# Tuning a nanobody against barrier-to-autointegration factor-like protein

The target is the barrier-to-autointegration factor-like protein of *Cololabis saira*.

Target sequence: MADDTKKHRAFVAELMWSKPVTALPGIGEKKLGKNLRTQGFTRASAVLGHFVQMGRDPEKFKKWLKDDIRAKIHQADLCTRALVEWCDAFL

Starting nanobody, numbered sequentially along the chain: QVQLQESGGGLVQAGGSLRLSCAASGRTSNIYTYGWFRQAPGKEREFVAAVDTVGSRTYNADSVKGRFTISRDNAKNTVSLQMNSLKPEDTAVYYCAAARSLRIEEEYYAYWGQGTQVTVSS

Predicted complex (target, then binder):
């Protein structure tokens, strides 16, 4: 049921370690990666931490991505789905 | 935890329609999948439909595709199953279920309602 894309599968298959925010599905270098870094999020683990702090609530997290990081709906869905699946696998 | 309460079951003529509802309460913010299952007498419980809470993808068993539509109202914390073109073989107890996973397979659903009877007569 998870997204079948190569990036999604790679992200959810292993621990995050020090991966950059651009390892997150839906997060590219030019816009969303830059916006995340501007907000103080340089690693994927920091974004995961924010998701967890929000209670792993997909609606709250997607709203933050759209409003604060300026993700489009599809990008927010991809990122959130990957974090939910990662949490299911490793937490 | 999470409590699920089904409603809307009953007796209906073949070809008719029913709408089932499932109200979810409790710690629902990290429920990622809601599903409907059904069990007819003497048969194993089977998947009917599911919807995720991230991107609202829906899934239907082949046997109900085109006839049943699952939907979710996030604001009301309810999941509905619109059942059209009902057949006698749709007669079963219908269960609402919830999972803290995006998987739709039966073993991932940790929370189950008590079920609602749907009976389709010819």
């Amino acid at each position: 049921m998870a997204d079948d894309t190569k990036k999604h599968r790679a992200f959810v298959a292993e621990l995050m370690w020090s991966k950059p925010v651009t390892a997150l599905p839906g997060i590219g270098e030019k816009k969303l990666g830059k916006n995340l870094r501007t907000q103080g999020f340089t690693r994927a683990s920091a974004v995961l931490g924010h998701f967890v702090q929000m209670g792993r609530d997909p609606e709250k997290f997607k709203k933050w991505l759209k409003d604060d990081i300026r993700a489009k709906i599809h990008q927010a869905d991809l990122c959130t789905r990957a974090l939910v699946e990662w949490c299911d696998a490793f937490l | 935890q999470v409590q699920l309460q089904e409603s809307g079951g009953g007796l209906v003529q073949a070809g008719g329609s029913l709408r089932l509802s499932c109200a979810a309460s409790g710690r629902t913010s990290n429920i990622y999948t809601y599903g409907w299952f059904r069990q007819a007498p003497g048969k194993e419980r089977e998947f009917v439909a599911a919807v995720d809470t991230v991107g609202s993808r829906t899934y239907n068993a082949d046997s109900v595709k085109g006839r049943f539509t699952i939907s979710r109202d996030n604001a009301k914390n309810t999941v509905s199953l619109q059942m059209n073109s009902l057949k006698p073989e749709d007669t079963a107890v219908y269960y609402c279920a919830a999972a803290r996973s995006l998987r739709i397979e039966e073993e991932y659903y940790a929370y189950w309602g008590q079920g609602t009877q749907v009976t389709v007569s010819s």

All structures and binding outcomes here are computational predictions, not experimental measurements.

## Step 1: T53→Q

T53, in the binder's CDR2, only grazes target P58, E59 and K62. Where does the T53→Q variant stand relative to the reference, the best design so far, which for now is the starting nanobody?

Behind it in predicted binding. The variant has no reliable modelled placement on the target. Perhaps the longer glutamine fits poorly so near the interface.

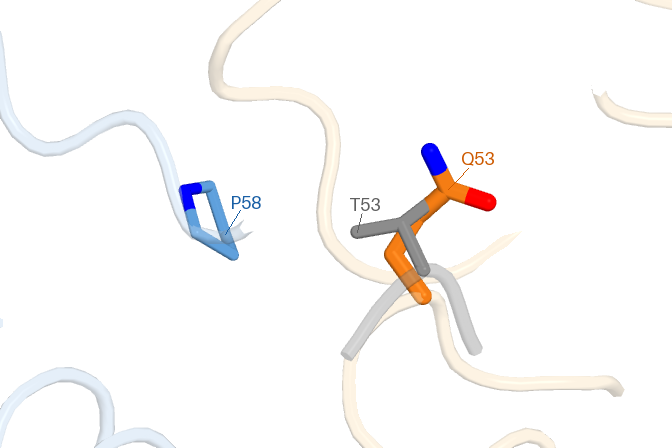
T53→Q beside target P58, with the old side chain in gray, the new one in orange and the target in blue. Each close-up shows one of several predicted models, with close polar atoms joined by dashes; some don't hold up in repeat predictions, and the text doesn't count them.

## Step 2: R57→S and L102→G

Binder R57, in CDR2, leans against target R81 despite their like charges, while L102, in CDR3, rests on target R81 and V84. Which should bind more tightly, the reference or the variant with R57→S and L102→G?

The reference, by a wide predicted margin. No convincing complex emerges. Shrinking both side chains probably strips away packing around target R81, though their separate effects are unknown.

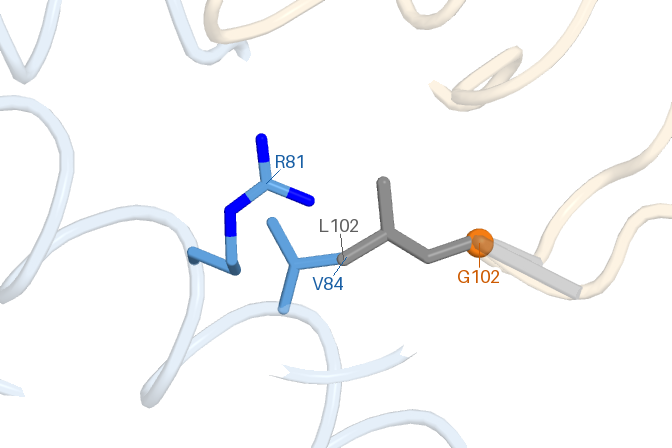
L102→G overlaid on the reference pose, with target R81 and V84.

## Step 3: Y59→W

Y59, in the binder's CDR2, has no consistent contact with the target. Does Y59→W tend to improve or spoil binding?

It is predicted to spoil it badly, and the binding arrangement becomes uncertain. The contacts do not explain this, although the larger ring might disturb neighbouring side chains.

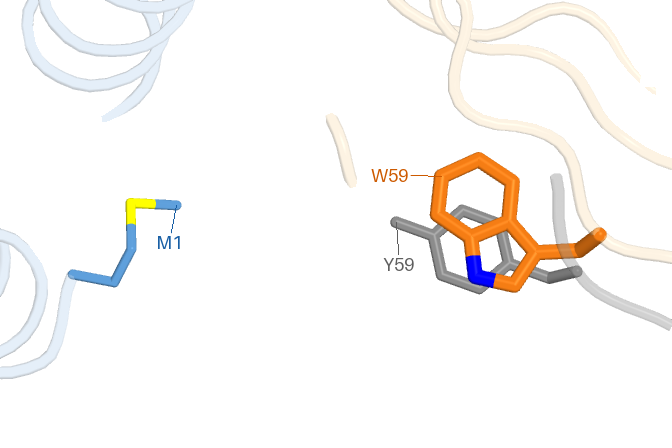
Y59→W with target M1.

## Step 4: G55→S

Binder G55, in CDR2, lies just within reach of target K62, D77 and R81. What is the expected outcome of G55→S?

Probably improved binding, so this variant becomes the reference. The serine settles against target D77 and hydrogen bonds to target R81, while the salt bridge from binder framework residue R72 to target E59 disappears. A small polar side chain seems to suit the space that glycine leaves beside this charged stretch of helix.

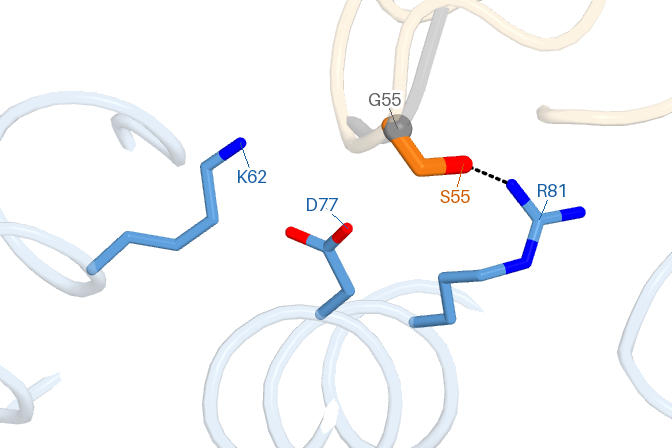
G55→S with target K62, D77 and R81.

## Step 5: Y59→W and L102→P

Binder Y59 now brushes target M1 and R81, and binder L102 still covers target R81 and V84. Would adopting Y59→W and L102→P together improve our design?

No, the prediction is a major setback, with no dependable pose. Proline could bend CDR3 and sacrifice the leucine's packing, but Y59→W already does badly alone, so the proline's share is unclear.

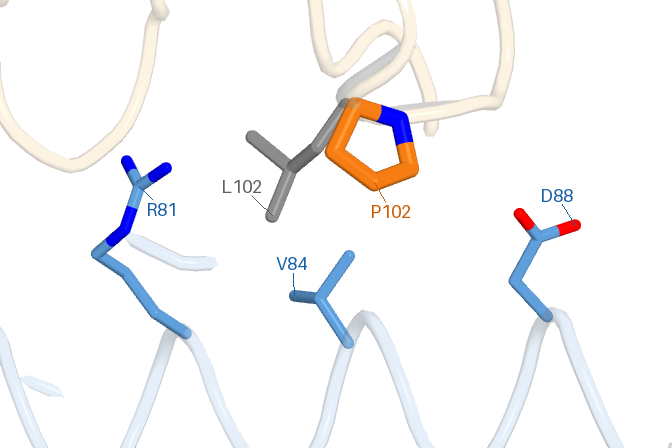
L102→P overlaid on the reference pose, with target R81, V84 and D88.

## Step 6: Y108→R

Y108, in the binder's CDR3, has no regular partner on the target. Where does Y108→R place the design relative to the reference?

Ahead in predicted binding, and the substitution is carried forward. The arginine forms a salt bridge with target D88, which already accepts a hydrogen bond from binder S101. A flexible, positive side chain plausibly suits this acidic neighbourhood better than an aromatic ring, though the benefit need not come from the bridge itself.

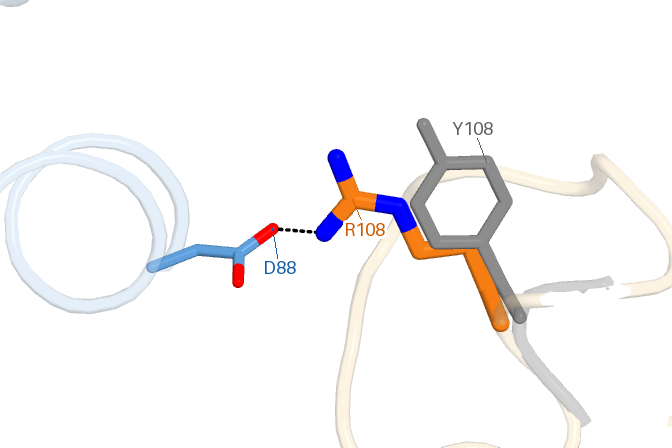
Y108→R with target D88.

## Step 7: V54→D

Binder V54, in CDR2, nestles among target P58, T80 and R81, and its backbone hydrogen bonds to target K62. Which is expected to bind more tightly, the V54→D variant or the reference?

The reference, by far. The variant cannot be placed with confidence. Aspartate may look attractive near lysine and arginine, but this spot appears to need compact, nonpolar packing, and pulling a charged group out of water is costly.

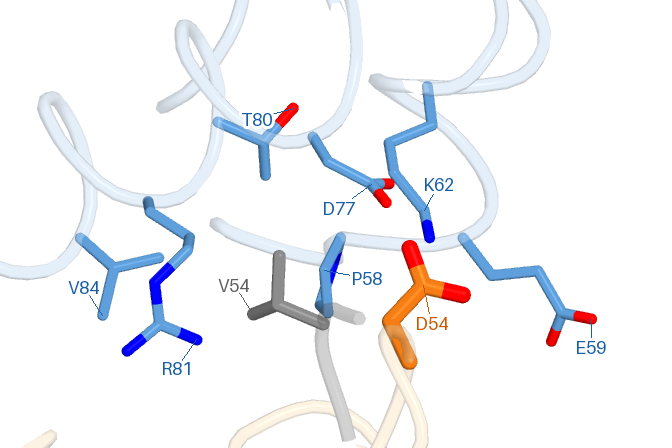
V54→D overlaid on the reference pose, with target residues including P58, K62, T80 and R81.

## Step 8: Y32→M and R108→K

Binder Y32, in CDR1, lies against target P58 and V84 and hydrogen bonds to the backbone of target R56. Binder R108 pairs with target D88. Do Y32→M and R108→K together help or harm binding?

They are predicted to harm it severely, leaving no trustworthy pose. Lysine keeps the positive charge, whereas methionine has neither tyrosine's ring nor its hydroxyl. That makes Y32→M the larger chemical change, but this step alone cannot separate the two.

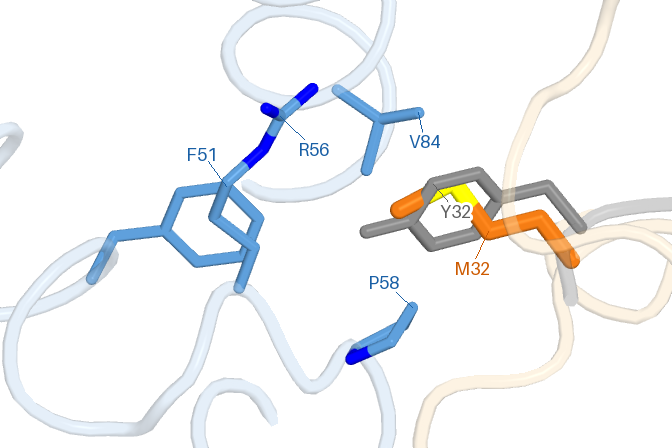
Y32→M with target F51, R56, P58 and V84.

## Step 9: V54→Y and S101→K

Binder V54 fits against target P58, T80 and R81, and S101, in CDR3, hydrogen bonds to target D88. What should we expect from V54→Y with S101→K?

Probably much weaker binding, as the complex no longer has a well-defined model. Tyrosine may overfill the valine's space, and lysine, although opposite in charge to target D88, may be too long to replace serine. Either could be responsible.

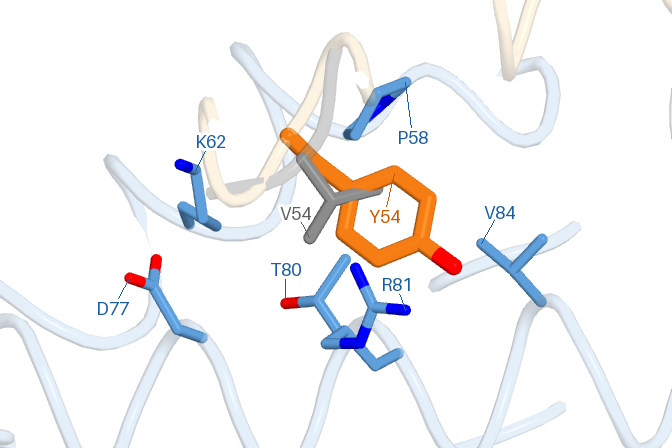
V54→Y overlaid on the reference pose, with target residues including P58, T80 and R81.

## Step 10: R103→N and R108→S

Two arginines in the binder's CDR3 approach target D88: R103 skims it, and R108 forms a salt bridge. Would switching to R103→N and R108→S be an improvement?

No, it is a large predicted setback, and the variant's position on the target is unresolved. Removing two positive charges may reduce attraction to the acidic end of this target helix, or the loop may change shape. Neither substitution can be singled out.

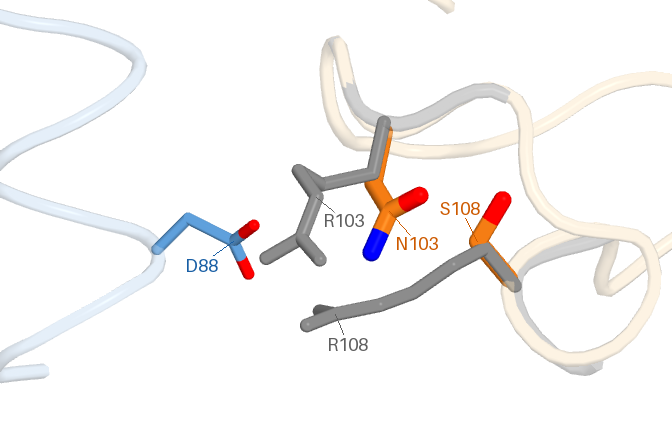
R103→N and R108→S overlaid on the reference pose, with target D88.

## Step 11: R57→E

Binder R57 presses against target R81, putting two positive charges close together. Where does the charge-reversed R57→E variant stand against the reference?

Behind it in computed binding. The glutamate makes only glancing contact with target R81 and forms no salt bridge. The long arginine's packing seems to be worth more than relief from repulsion. Binder D52 also already pairs with target R81, perhaps leaving little for a second acid to add.

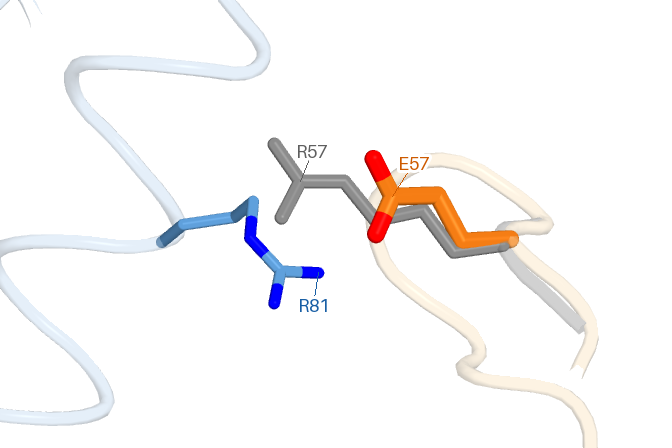
R57→E with target R81.

## Step 12: Y32→F and S55→L

Binder Y32 hydrogen bonds to the backbone of target R56 and touches target P58 and V84. Binder S55 meets target D77 and hydrogen bonds to target R81. Which should hold the target more tightly, the reference or the variant with Y32→F and S55→L?

The prediction strongly favors the reference, and gives the variant no credible pose. Each substitution removes a hydroxyl, and leucine adds greasy bulk between charged residues. Lost hydrogen bonding, crowding or both may be to blame.

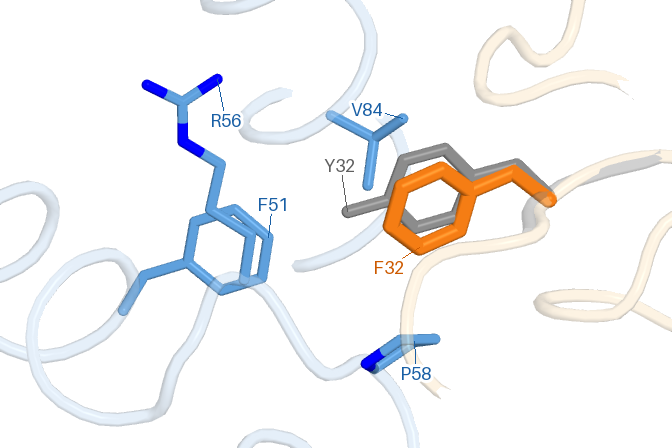
Y32→F overlaid on the reference pose, with target F51, R56, P58 and V84.

## Step 13: T33→V

T33, in the binder's CDR1, makes no lasting contact with the target. Is T33→V likely to improve or spoil binding?

It is predicted to spoil it. Valine also stays clear of the target, so the contacts offer no explanation. The two side chains are similar in shape, which suggests that threonine's hydroxyl may help organize the binder's own loops.

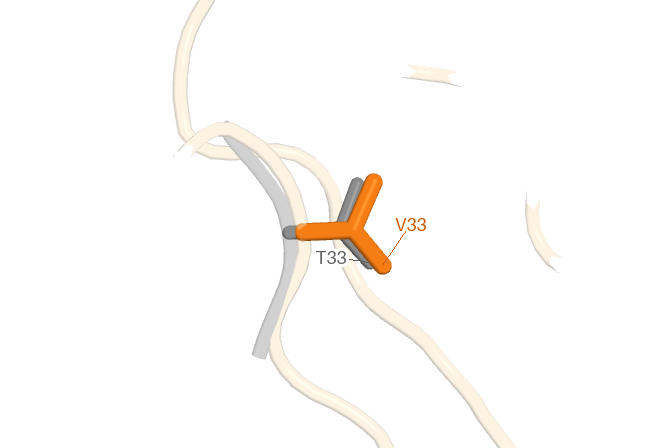
T33→V, with no target residue near enough to be drawn.

## Step 14: S29→T and N30→Q

In the binder's CDR1, S29 rests against target D57 and N30 against target R56. What is the expected outcome of S29→T with N30→Q?

Probably improved binding, and both substitutions enter the reference. T29 and Q30 keep that packing, and Q30 adds a hydrogen bond to the backbone of target G55, plausibly through its longer reach. Elsewhere, binder R57 gains a salt bridge with target D4 and binder Y59 settles against target M1, while binder S55 loses its hydrogen bond to target R81. The credit belongs to the pair, since neither is tried alone.

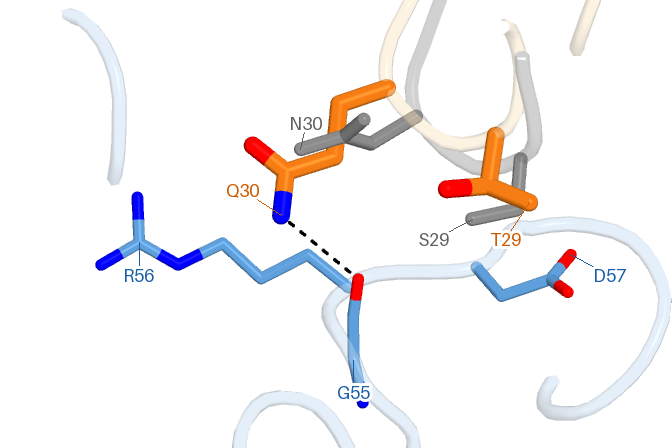
S29→T and N30→Q with target G55, R56 and D57.

## Step 15: Q30→F and S56→E

Binder Q30 now hydrogen bonds to the backbone of target G55 and lies along target R56. Binder S56, in CDR2, has no stable target contact. Would taking on Q30→F and S56→E improve the design?

No, predicted binding drops sharply. Phenylalanine still meets target R56 but cannot supply the hydrogen bond, and glutamate finds no steady partner. The missing bond may matter, as may the added negative charge.

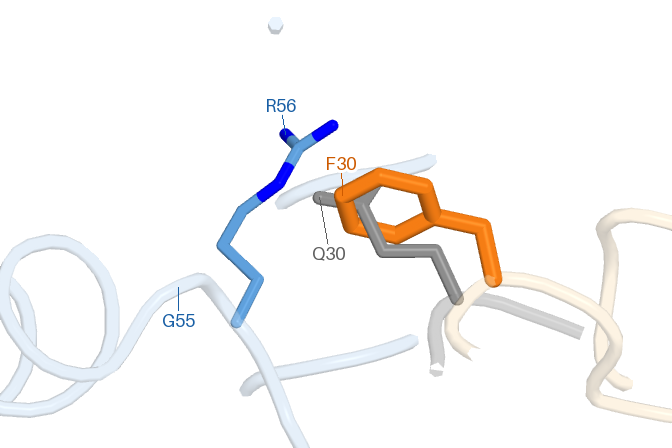
Q30→F with target G55 and R56.

## Step 16: R103→F

Binder R103, in CDR3, makes only faint contact with target M1 and D88. Where does R103→F stand relative to the reference?

Far behind in predicted binding, without a reliable bound arrangement. Such light contacts do not account for so large a loss. The arginine may contribute longer-range attraction or support the loop's shape, and either idea also fits step 10.

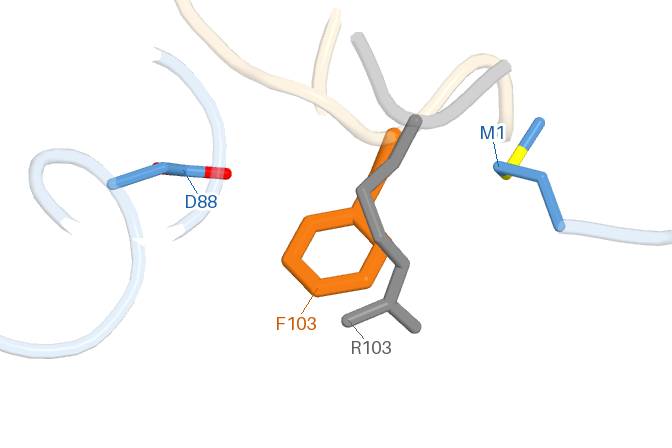
R103→F overlaid on the reference pose, with target M1 and D88.

## Step 17: L102→M

Binder L102 spans target R81 and V84, about a helical turn apart. Which is expected to bind more tightly, the L102→M variant or the reference?

The reference. Methionine touches the same two residues, and binder S55 regains its hydrogen bond to target R81, but binder Y59 loses its packing against target M1. The branched, less flexible leucine may fit this surface more snugly.

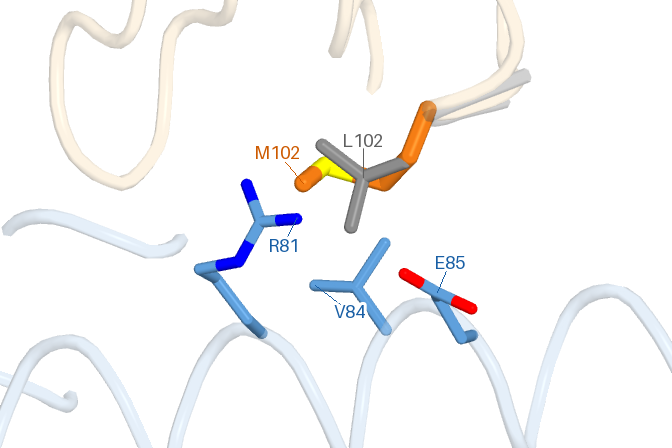
L102→M with target R81, V84 and E85.

## Step 18: R108→K

Binder R108 holds its salt bridge with target D88. Does R108→K on its own tend to improve or spoil binding?

It seems to do neither in the prediction, so the reference keeps arginine. Lysine has no steady target contact, and binder Y59 no longer rests on target M1. The salt bridge therefore looks dispensable, and the gain in step 6 may reflect positive charge or the removal of tyrosine. This also points to Y32→M as the likelier problem in step 8, although that variant is built on an earlier reference.

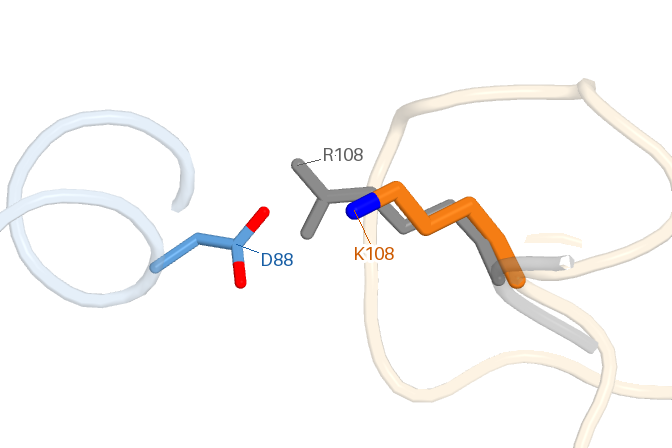
R108→K with target D88.

## The resulting design

The best design carries S29→T, N30→Q, G55→S and Y108→R. It is predicted to bind far better than the starting nanobody, and its interface is modelled with confidence.

Final sequence: QVQLQESGGGLVQAGGSLRLSCAASGRTTQIYTYGWFRQAPGKEREFVAAVDTVSSRTYNADSVKGRFTISRDNAKNTVSLQMNSLKPEDTAVYYCAAARSLRIEEERYAYWGQGTQVTVSS

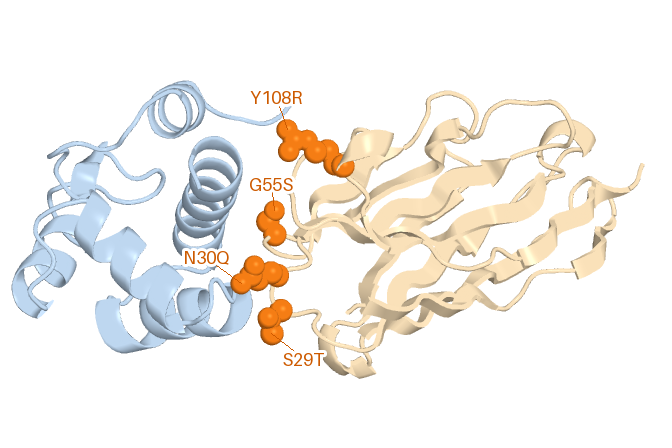
The whole final complex, with the target in pale blue, the binder in pale orange and the side chains that differ from the start as orange spheres.

## What this target wants from a binder

The predictions favor close packing over target P58, T80, R81 and V84. The binder supplies it with a compact valine at 54, leucine at 102 and tyrosine at 32, which also hydrogen bonds to the target backbone. Around target R81, they favor keeping the binder's acidic D52 and long R57, which also pairs with target D4, and placing a small polar serine at 55 against target D77.

At the edges, the favored binder has T29 and Q30 together along the target's G55–D57 loop, and Y59 against target M1. Near target D88, it keeps S101 as a hydrogen bond donor and arginine at 103, with either arginine or lysine at 108.

The predictions argue against an acid at binder position 54 or 57, glutamine at 53, tryptophan at 59, methionine at 102 and phenylalanine at 103. Replacing binder Y32 or putting large hydrophobic side chains at 30, 54 or 55 also looks risky, though that evidence comes from paired substitutions. They even favor keeping binder T33, so a position with no steady target contact should not be assumed free to change.